Side-chain substitutions in a nanobody against a YbbR-like domain

The starting design is a nanobody modelled against a YbbR-like domain-containing protein from Hydrogenothermaceae. All structures and outcomes here are computed, so each verdict rests on a prediction rather than an experiment.

Target sequence: MEKIRKPLLNNWYLKIFALFVAFLLWLNLNYFERAKFELVIPVEVINLPENYKVERIYPNKVNVSVEGNIKNLSRLKLSKIKAFCDASNVKIGENELPVIVQSKEKSLTIKKVEPSYIKVYIKH

Starting nanobody: QVQLVESGGGSVQAGGSLRLSCAASGNTSSIKTFGWFRQAPGKEREGVAALFIDNDVAYYADSVKGRFTVSLDNAKNTVYLQMNSLKPEDTALYYCAANDDNNFYIPPTPKNMKYWGQGTQVTVSA

Computed backbone of the complex, before any changes:
Amino acid sequence: MEKIRKPLLNNWYLKIFALFVAFLLWLNLNYFERAKFELVIPVEVINLPENYKVERIYPNKVNVSVEGNIKNLSRLKLSKIKAFCDASNVKIGENELPVIVQSKEKSLTIKKVEPSYIKVYIKH
Amino acid sequence: QVQLVESGGGSVQAGGSLRLSCAASGNTSSIKTFGWFRQAPGKEREGVAALFIDNDVAYYADSVKGRFTVSLDNAKNTVYLQMNSLKPEDTALYYCAANDDNNFYIPPTPKNMKYWGQGTQVTVSA
């Protein structure tokens, strides 16, 4: 039968150590500054109707600001960030479409997309 | 087993442009990331740009954003750094670097890069 009644002085120094560890963890979580990364990402055209072809996209890349509480971005996390425009309702000729950026990486937030609209030229 | 050779360095007046090239040879199909670094006299080597090949995503340091553009010619296994609106502060020895693994690359640091070129000098006069 094990007895876990520790002397008051032993418990006291362990309690201080636990508070110190908790403080260091709290500092790490709160001091871990939210990092901001600016990336240049190509824009994909999705939902293009059959018989239509994309002649040109201008610009074909956009600047995306992402933010997260990580110090750096891995290649795998970068692959989860996509930029696209929905061409389901385009007409022949010039179309101005909004750019949508999605991240499947939960630790990152999309903050800004520039330009927010692009020109997609459609032909048959 | 990747070899990198830089070229295109030189002297230019402020406001001018230069295009650096980095030709890759050897096991180039294994390359996942290219990076451009620079080292000014008396300073540490710093990353200026990176290109992630799989998704064609680029990163630029704040000091060069809007002025430098990185691109890749897959047919020639050559990465380029187009440097526009050059400033005297851009004077440095420029290095091409590459990595073939999934380690972190943003912001690029010298420790994270596996293969290095010999460097090419860029000098920008006032």

Numbering is sequential along each chain and follows no antibody scheme. The nanobody's CDR2 lies along a target strand: A58 makes a backbone hydrogen bond with target V40, while V57, Y59 and Y60 rest against I41, L39 and V40. Binder F52 and I106 meet target L78, and I106, in CDR3, also touches F37 and hydrogen-bonds to the L73 backbone. Salt bridges join binder D54, D56 and K65 to target R75, K61 and E38, respectively. R75 also hydrogen-bonds with binder N102 and lies near the like charge of binder K32.

Every substitution is in the nanobody. Each trial is built on, and compared with, the working design, which is replaced only when a variant improves on it.

Trial 1. What does D56W do in CDR2? Result: it is expected to hurt. The aspartate formed a salt bridge with target K61, whereas tryptophan only grazes V40 and P42. The large ring seems to find no pocket here.

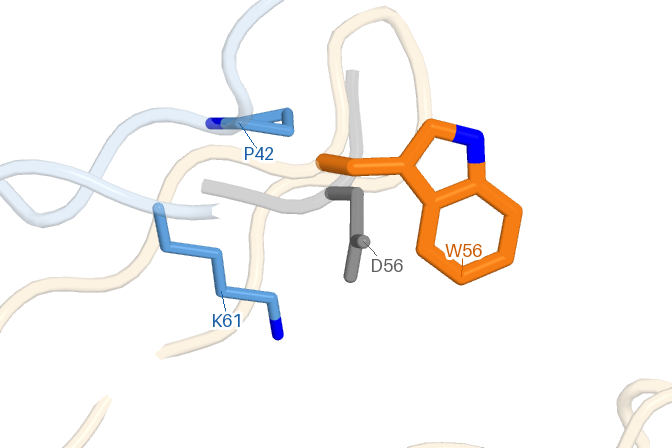
D56W near target P42 and K61, with the old side chain gray, the new one orange and target residues blue. Dashes in these pictures mark polar contacts in a single prediction; the description keeps to bonds found in a majority of the models.

Trial 2. How does F52L+A58F+Y59H fare in CDR2? Result: the variant is predicted to bind far more weakly. No reliable arrangement of the complex emerges. The original residues met target L78, V40 and L39, respectively, so several hydrophobic and backbone contacts are at stake, and no single substitution can be blamed.

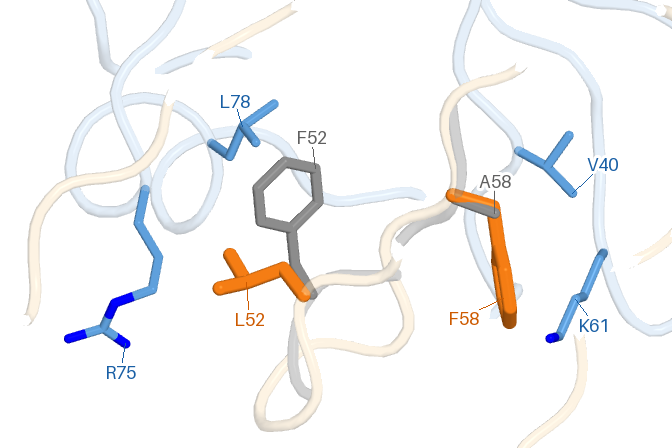
F52L and A58F laid onto the earlier pose, with target V40, K61, R75 and L78.

Trial 3. What follows from D56N? Result: it is expected to help, and it joins the working design. Asparagine settles against target P42 and gives up the K61 salt bridge, while binder I106 loses its backbone bond to L73. The charge is evidently dispensable, which suggests that tryptophan suffered from its bulk or lack of a polar tip.

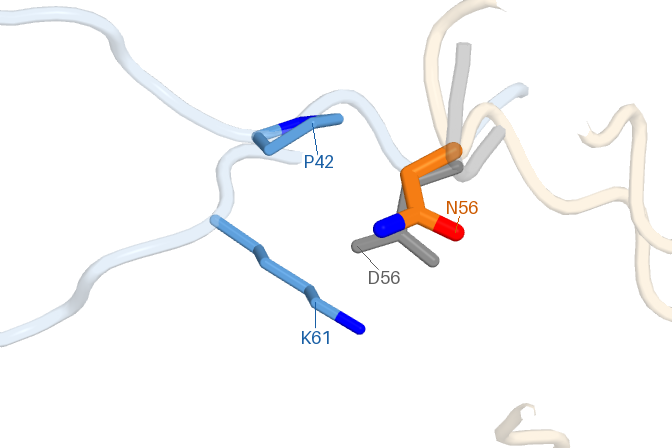
D56N with target P42 and K61.

Trial 4. What is the effect of N102Y in CDR3? Result: predicted binding is much weaker. Asparagine hydrogen-bonded to target R75 and leaned on L76; tyrosine loses the bond and only brushes L76. A short polar side chain probably suits this pose better than a long aromatic one.

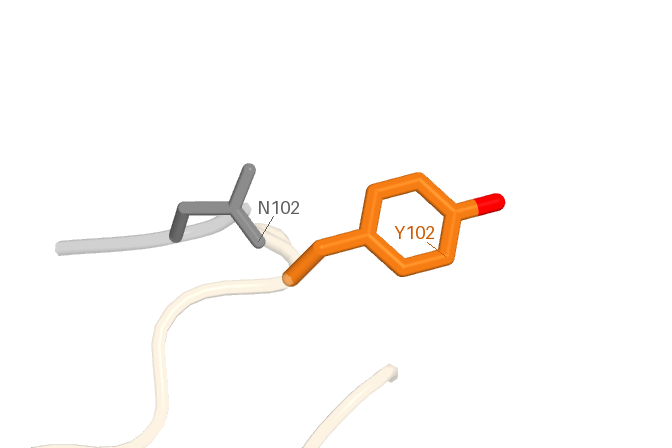
N102Y, with the old binder laid onto the new pose and no target residue close enough to draw.

Trial 5. How does I106V compare? Result: this variant is predicted to bind more weakly. Isoleucine lay against target F37, and valine, one carbon smaller, touches both F37 and L76. The contacts alone do not explain the decline.

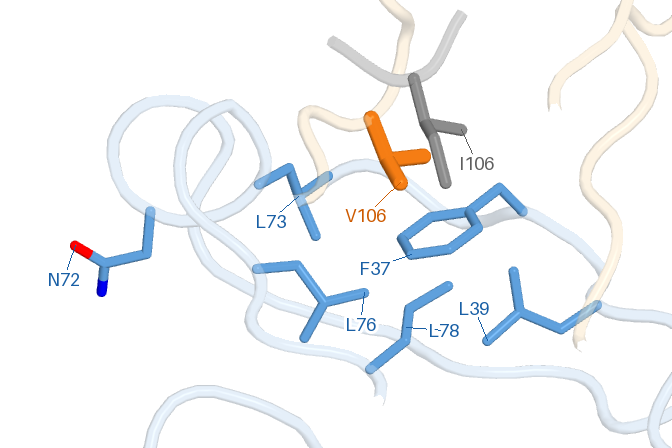
I106V among target F37, L39, L73, L76 and L78.

Trial 6. What about I106T at the same position? Result: it is expected to hurt badly. The model can no longer place the nanobody with confidence. Threonine is about the size of valine but carries a hydroxyl, which is plausibly unwelcome beside the nonpolar ring of target F37.

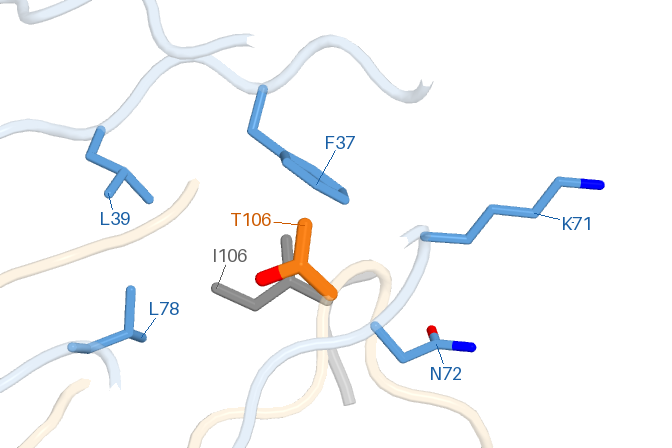
I106T laid onto the earlier pose, near target F37, L39 and L78.

Trial 7. What happens with F104D in CDR3? Result: tighter binding is predicted, and the working design now carries D56N+F104D. Phenylalanine only skimmed target L73 and S74, whereas aspartate sits against L78 in a repositioned complex. Binder N56 gains a hydrogen bond to K61, A58 contacts V40 and Y59 reaches F37, while the bond from N55 to the L78 backbone and the salt bridge from K65 to E38 disappear. The benefit may come from this broader reseating.

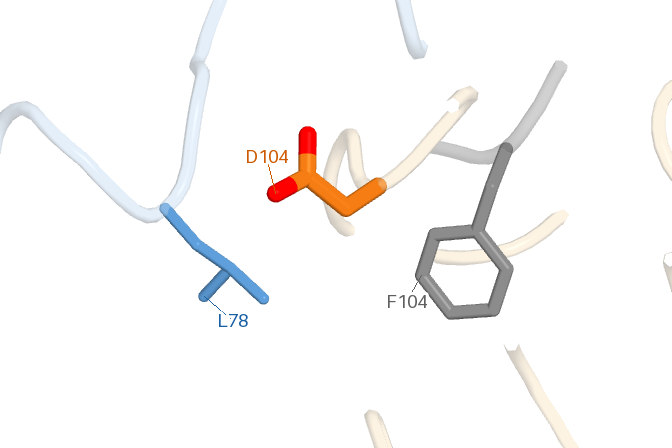
F104D beside target L78, with the old binder laid onto the new pose.

Trial 8. Where does Y59I+Y105F+I106R lead? Result: the combination is expected to hurt greatly. I59 keeps target F37 and L39 and adds L78, while position 105 moves from S74 and K77 to S79 and the L78 backbone. Isoleucine 106 nestled among F37, L39, L76 and L78 and bonded to the L76 backbone; arginine instead bonds to S74, close to the like charge of K77. Abandoning that hydrophobic patch for a repulsive neighbour may contribute, although no substitution is isolated.

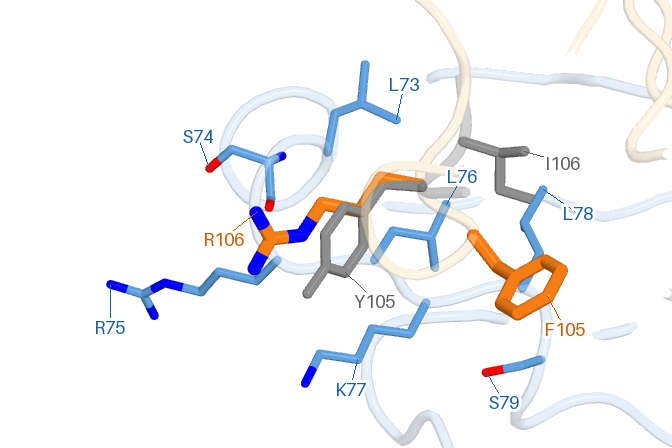
I106R and Y105F beside target L73 through S79.

Trial 9. How does Y105W+I106T+P108A perform? Result: it is predicted to bind far more weakly, and no trustworthy complex is found. Y105 had touched target S74 and K77, I106 occupied the hydrophobic patch, and P108 had no consistent partner. I106T is a suspect because it was damaging alone, though in an earlier design.

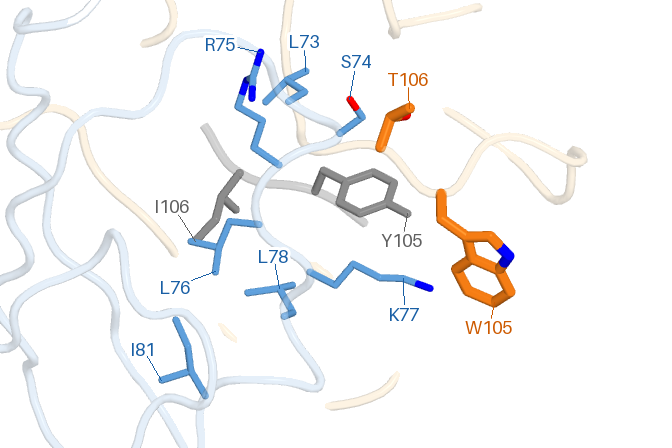
Y105W and I106T laid onto the earlier pose, with target L73 through L78 and I81.

Trial 10. What does A58T do in CDR2? Result: predicted binding is essentially unchanged, so the working design stays. Threonine, like alanine, touches target V40 and hydrogen-bonds to it through the backbone. A main-chain bond needs no particular side chain, which probably explains the tolerance.

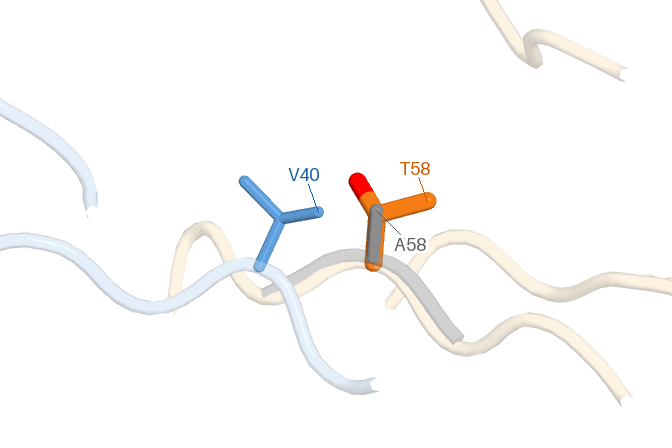
A58T beside target V40.

Trial 11. What comes of V57M+A58L+I106A? Result: little difference is expected, and the set is not kept. Position 57 trades target L39 for I41 while keeping L78, and L58 preserves the V40 contacts. A106 leaves the hydrophobic patch for S74, and binder F52, N55 and D104 lose L78. A new salt bridge from D104 to K77 and a backbone bond from Y105 to L78 may compensate. Isoleucine at 106 is therefore not indispensable in every setting.

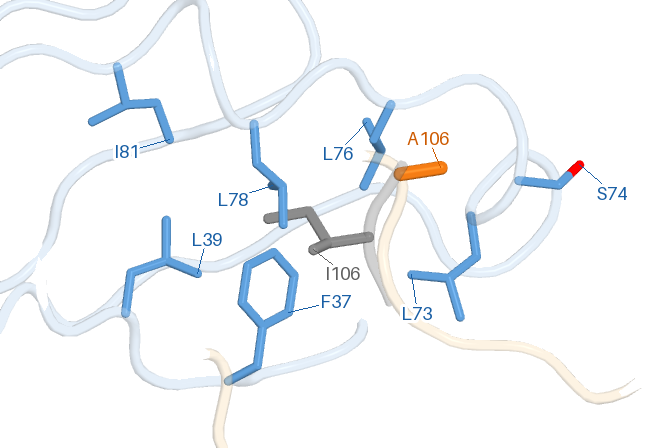
I106A with target F37, L39, S74, L76 and L78.

Trial 12. What is the effect of P107F in CDR3? Result: the prediction stays about level, leaving the working design as it is. Proline touched only target L73. Phenylalanine adds F37 and L76 and, having the backbone NH that proline lacks, can hydrogen-bond to L76. Binder D104 and Y105 bond to K77 and L78, respectively, but N55 and D104 lose L78 and Y105 loses K77, so gains and losses may cancel.

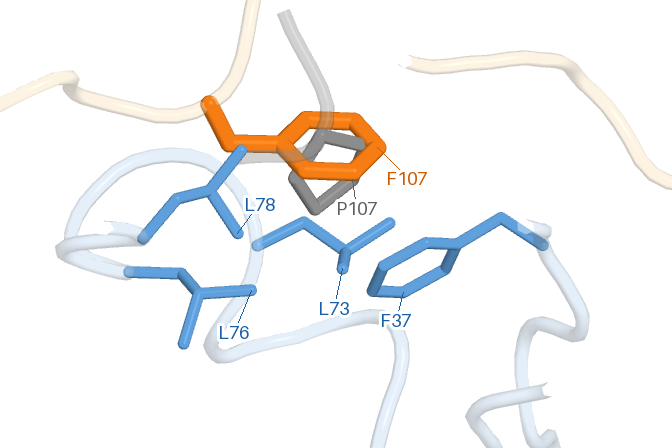
P107F with target F37, L73, L76 and L78, the old binder laid onto the new pose.

Trial 13. How does A58T+P107F+P110L fare? Result: the variant is predicted to bind more tightly, and all three substitutions enter the working design. T58 retains target V40, and F107 covers F37 and L73 while binder I106 lets go of F37. D104 gains contact with K77 and hydrogen bonds to the backbone of L78 and S79. Position 110 has no lasting target contact before or after. Since A58T and P107F were each neutral alone, the gain may reflect an indirect effect of P110L on the loop, or the combination.

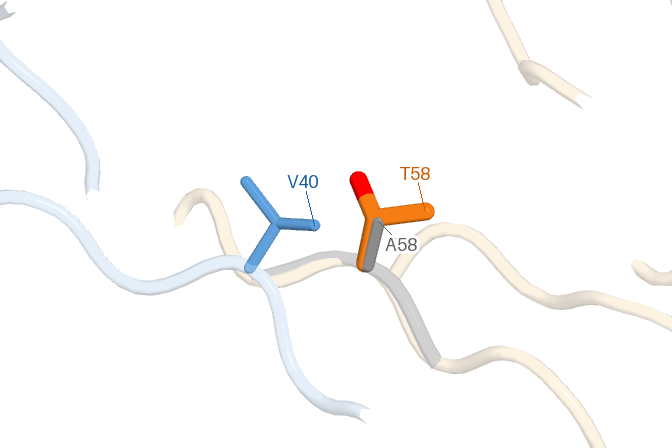
A58T, one of this trial's substitutions, beside target V40.

Trial 14. What follows from P108V? Result: it is expected neither to help nor to hurt, and proline stays. Both side chains rest against target S74, so another small nonpolar residue seems to do the same job.

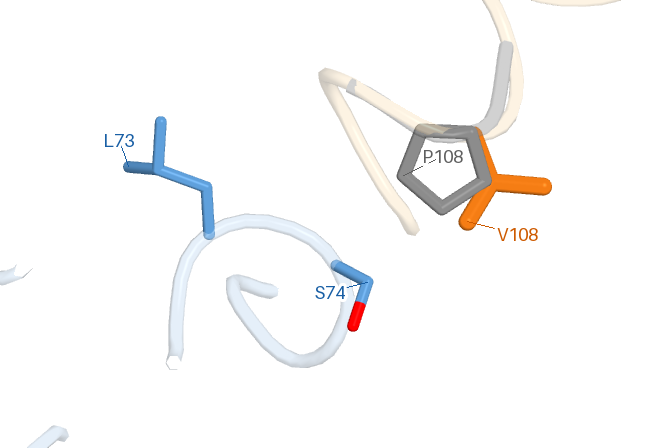
P108V near target L73 and S74.

Trial 15. What does Y59F do? Result: predicted binding holds about steady, and tyrosine is retained. Either ring lies against target F37 and L39, suggesting that the hydroxyl adds little.

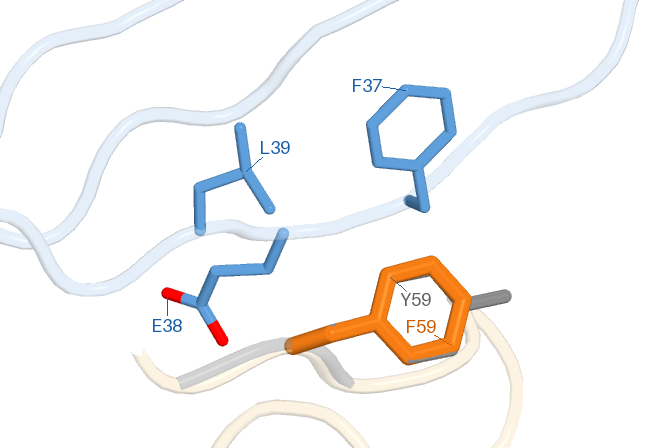
Y59F with target F37, E38 and L39.

Trial 16. And what of Y59N? Result: much weaker binding is predicted. Asparagine still reaches target F37 and L39, but binder V57 loses L39, T58 loses its side-on contact with V40, and D104 loses a bond to the L78 backbone. I106 picks up F37 and K77. A small polar amide probably covers this hydrophobic surface less well than either aromatic ring.

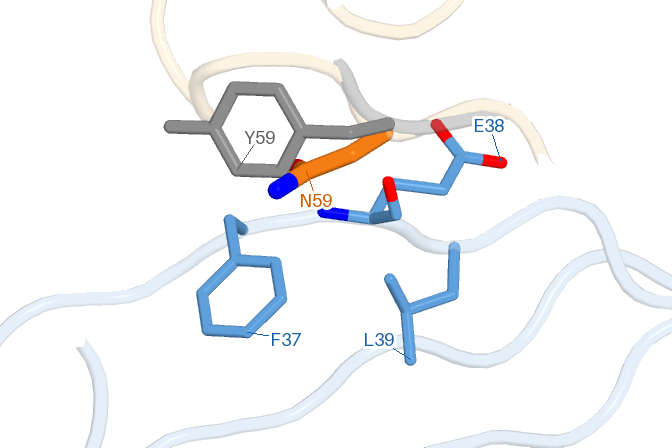
Y59N with target F37, E38 and L39.

Trial 17. How does F52A+Y59N+D104N compare? Result: it is expected to hurt severely, and the complex cannot be modelled with confidence. F52 had rested on target L78, and D104 had hydrogen-bonded to L78 and S79. Y59N was very damaging by itself, so this trial says little about the other substitutions.

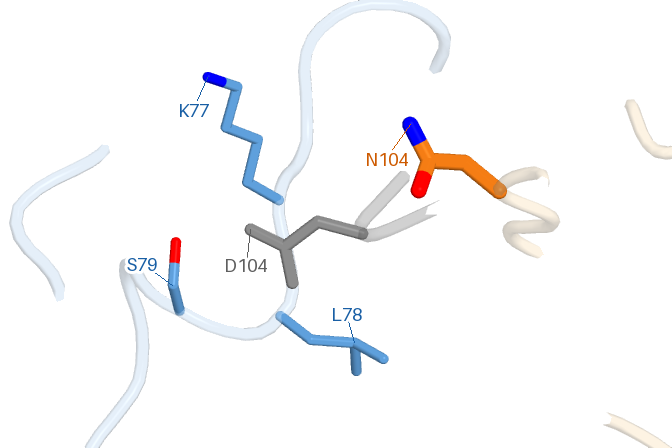
D104N laid onto the earlier pose, with target K77, L78 and S79.

Trial 18. What happens with F52L+Y59K+D104E? Result: this variant is predicted to bind far more weakly, with no dependable placement on the target. It removes the aromatic ring beside target L78, puts a charge where tyrosine met F37 and L39, and lengthens the acid that bonded to L78 and S79. Any of these could contribute.

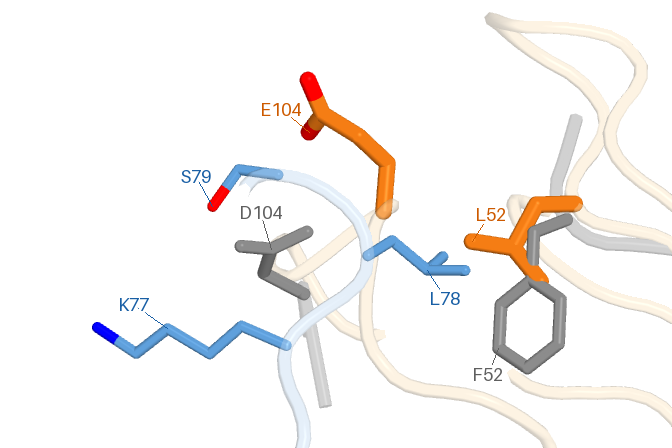
D104E and F52L laid onto the earlier pose, with target K77, L78 and S79.

The best design overall is that of trial 13, carrying D56N+A58T+F104D+P107F+P110L. It is predicted to bind far more tightly than the start, with a confidently modelled interface.

Final nanobody: QVQLVESGGGSVQAGGSLRLSCAASGNTSSIKTFGWFRQAPGKEREGVAALFIDNNVTYYADSVKGRFTVSLDNAKNTVYLQMNSLKPEDTALYYCAANDDNNDYIFPTLKNMKYWGQGTQVTVSA

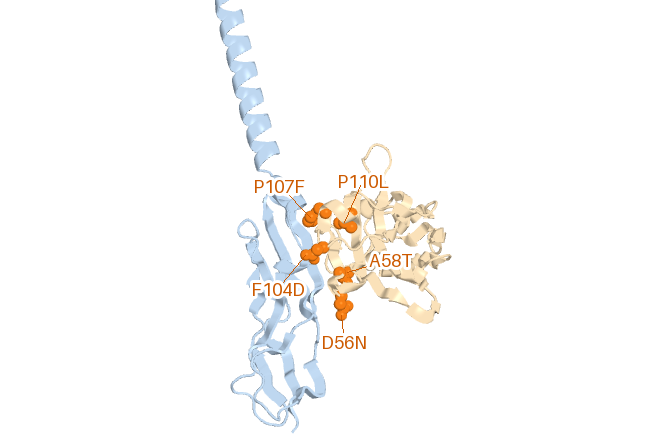
The final complex, with the target pale blue, the binder pale orange and side chains that differ from the start as orange spheres.

The predictions favor a binder that pairs with the target strand at E38 and V40 and covers the hydrophobic surface of F37, L39, L73, L76 and L78. In CDR2, positions 58 and 60 supply the backbone bonds, with alanine or threonine serving at 58. Position 59 prefers an aromatic ring over F37 and L39, and position 56 does best with a small neutral amide near K61. F52 and V57 both meet L78, though neither was varied alone.

In CDR3, the predictions favor aspartate at 104, hydrogen-bonding to target L78 and S79, and isoleucine at 106, lying among L39, L76 and L78. Phenylalanine at 107 covers F37 and L73, and is favored only together with T58 and L110. Position 108 accepts proline or valine.

The choices to avoid are bulky aromatics at 56 and 102, asparagine at 59, and valine or threonine at 106. Positive charges at 59 or 106 are also suspect, although they appeared only in combinations. Salt bridges alone are a poor guide: the predictions here favor hydrophobic cover and well-placed hydrogen bonds to the target's backbone.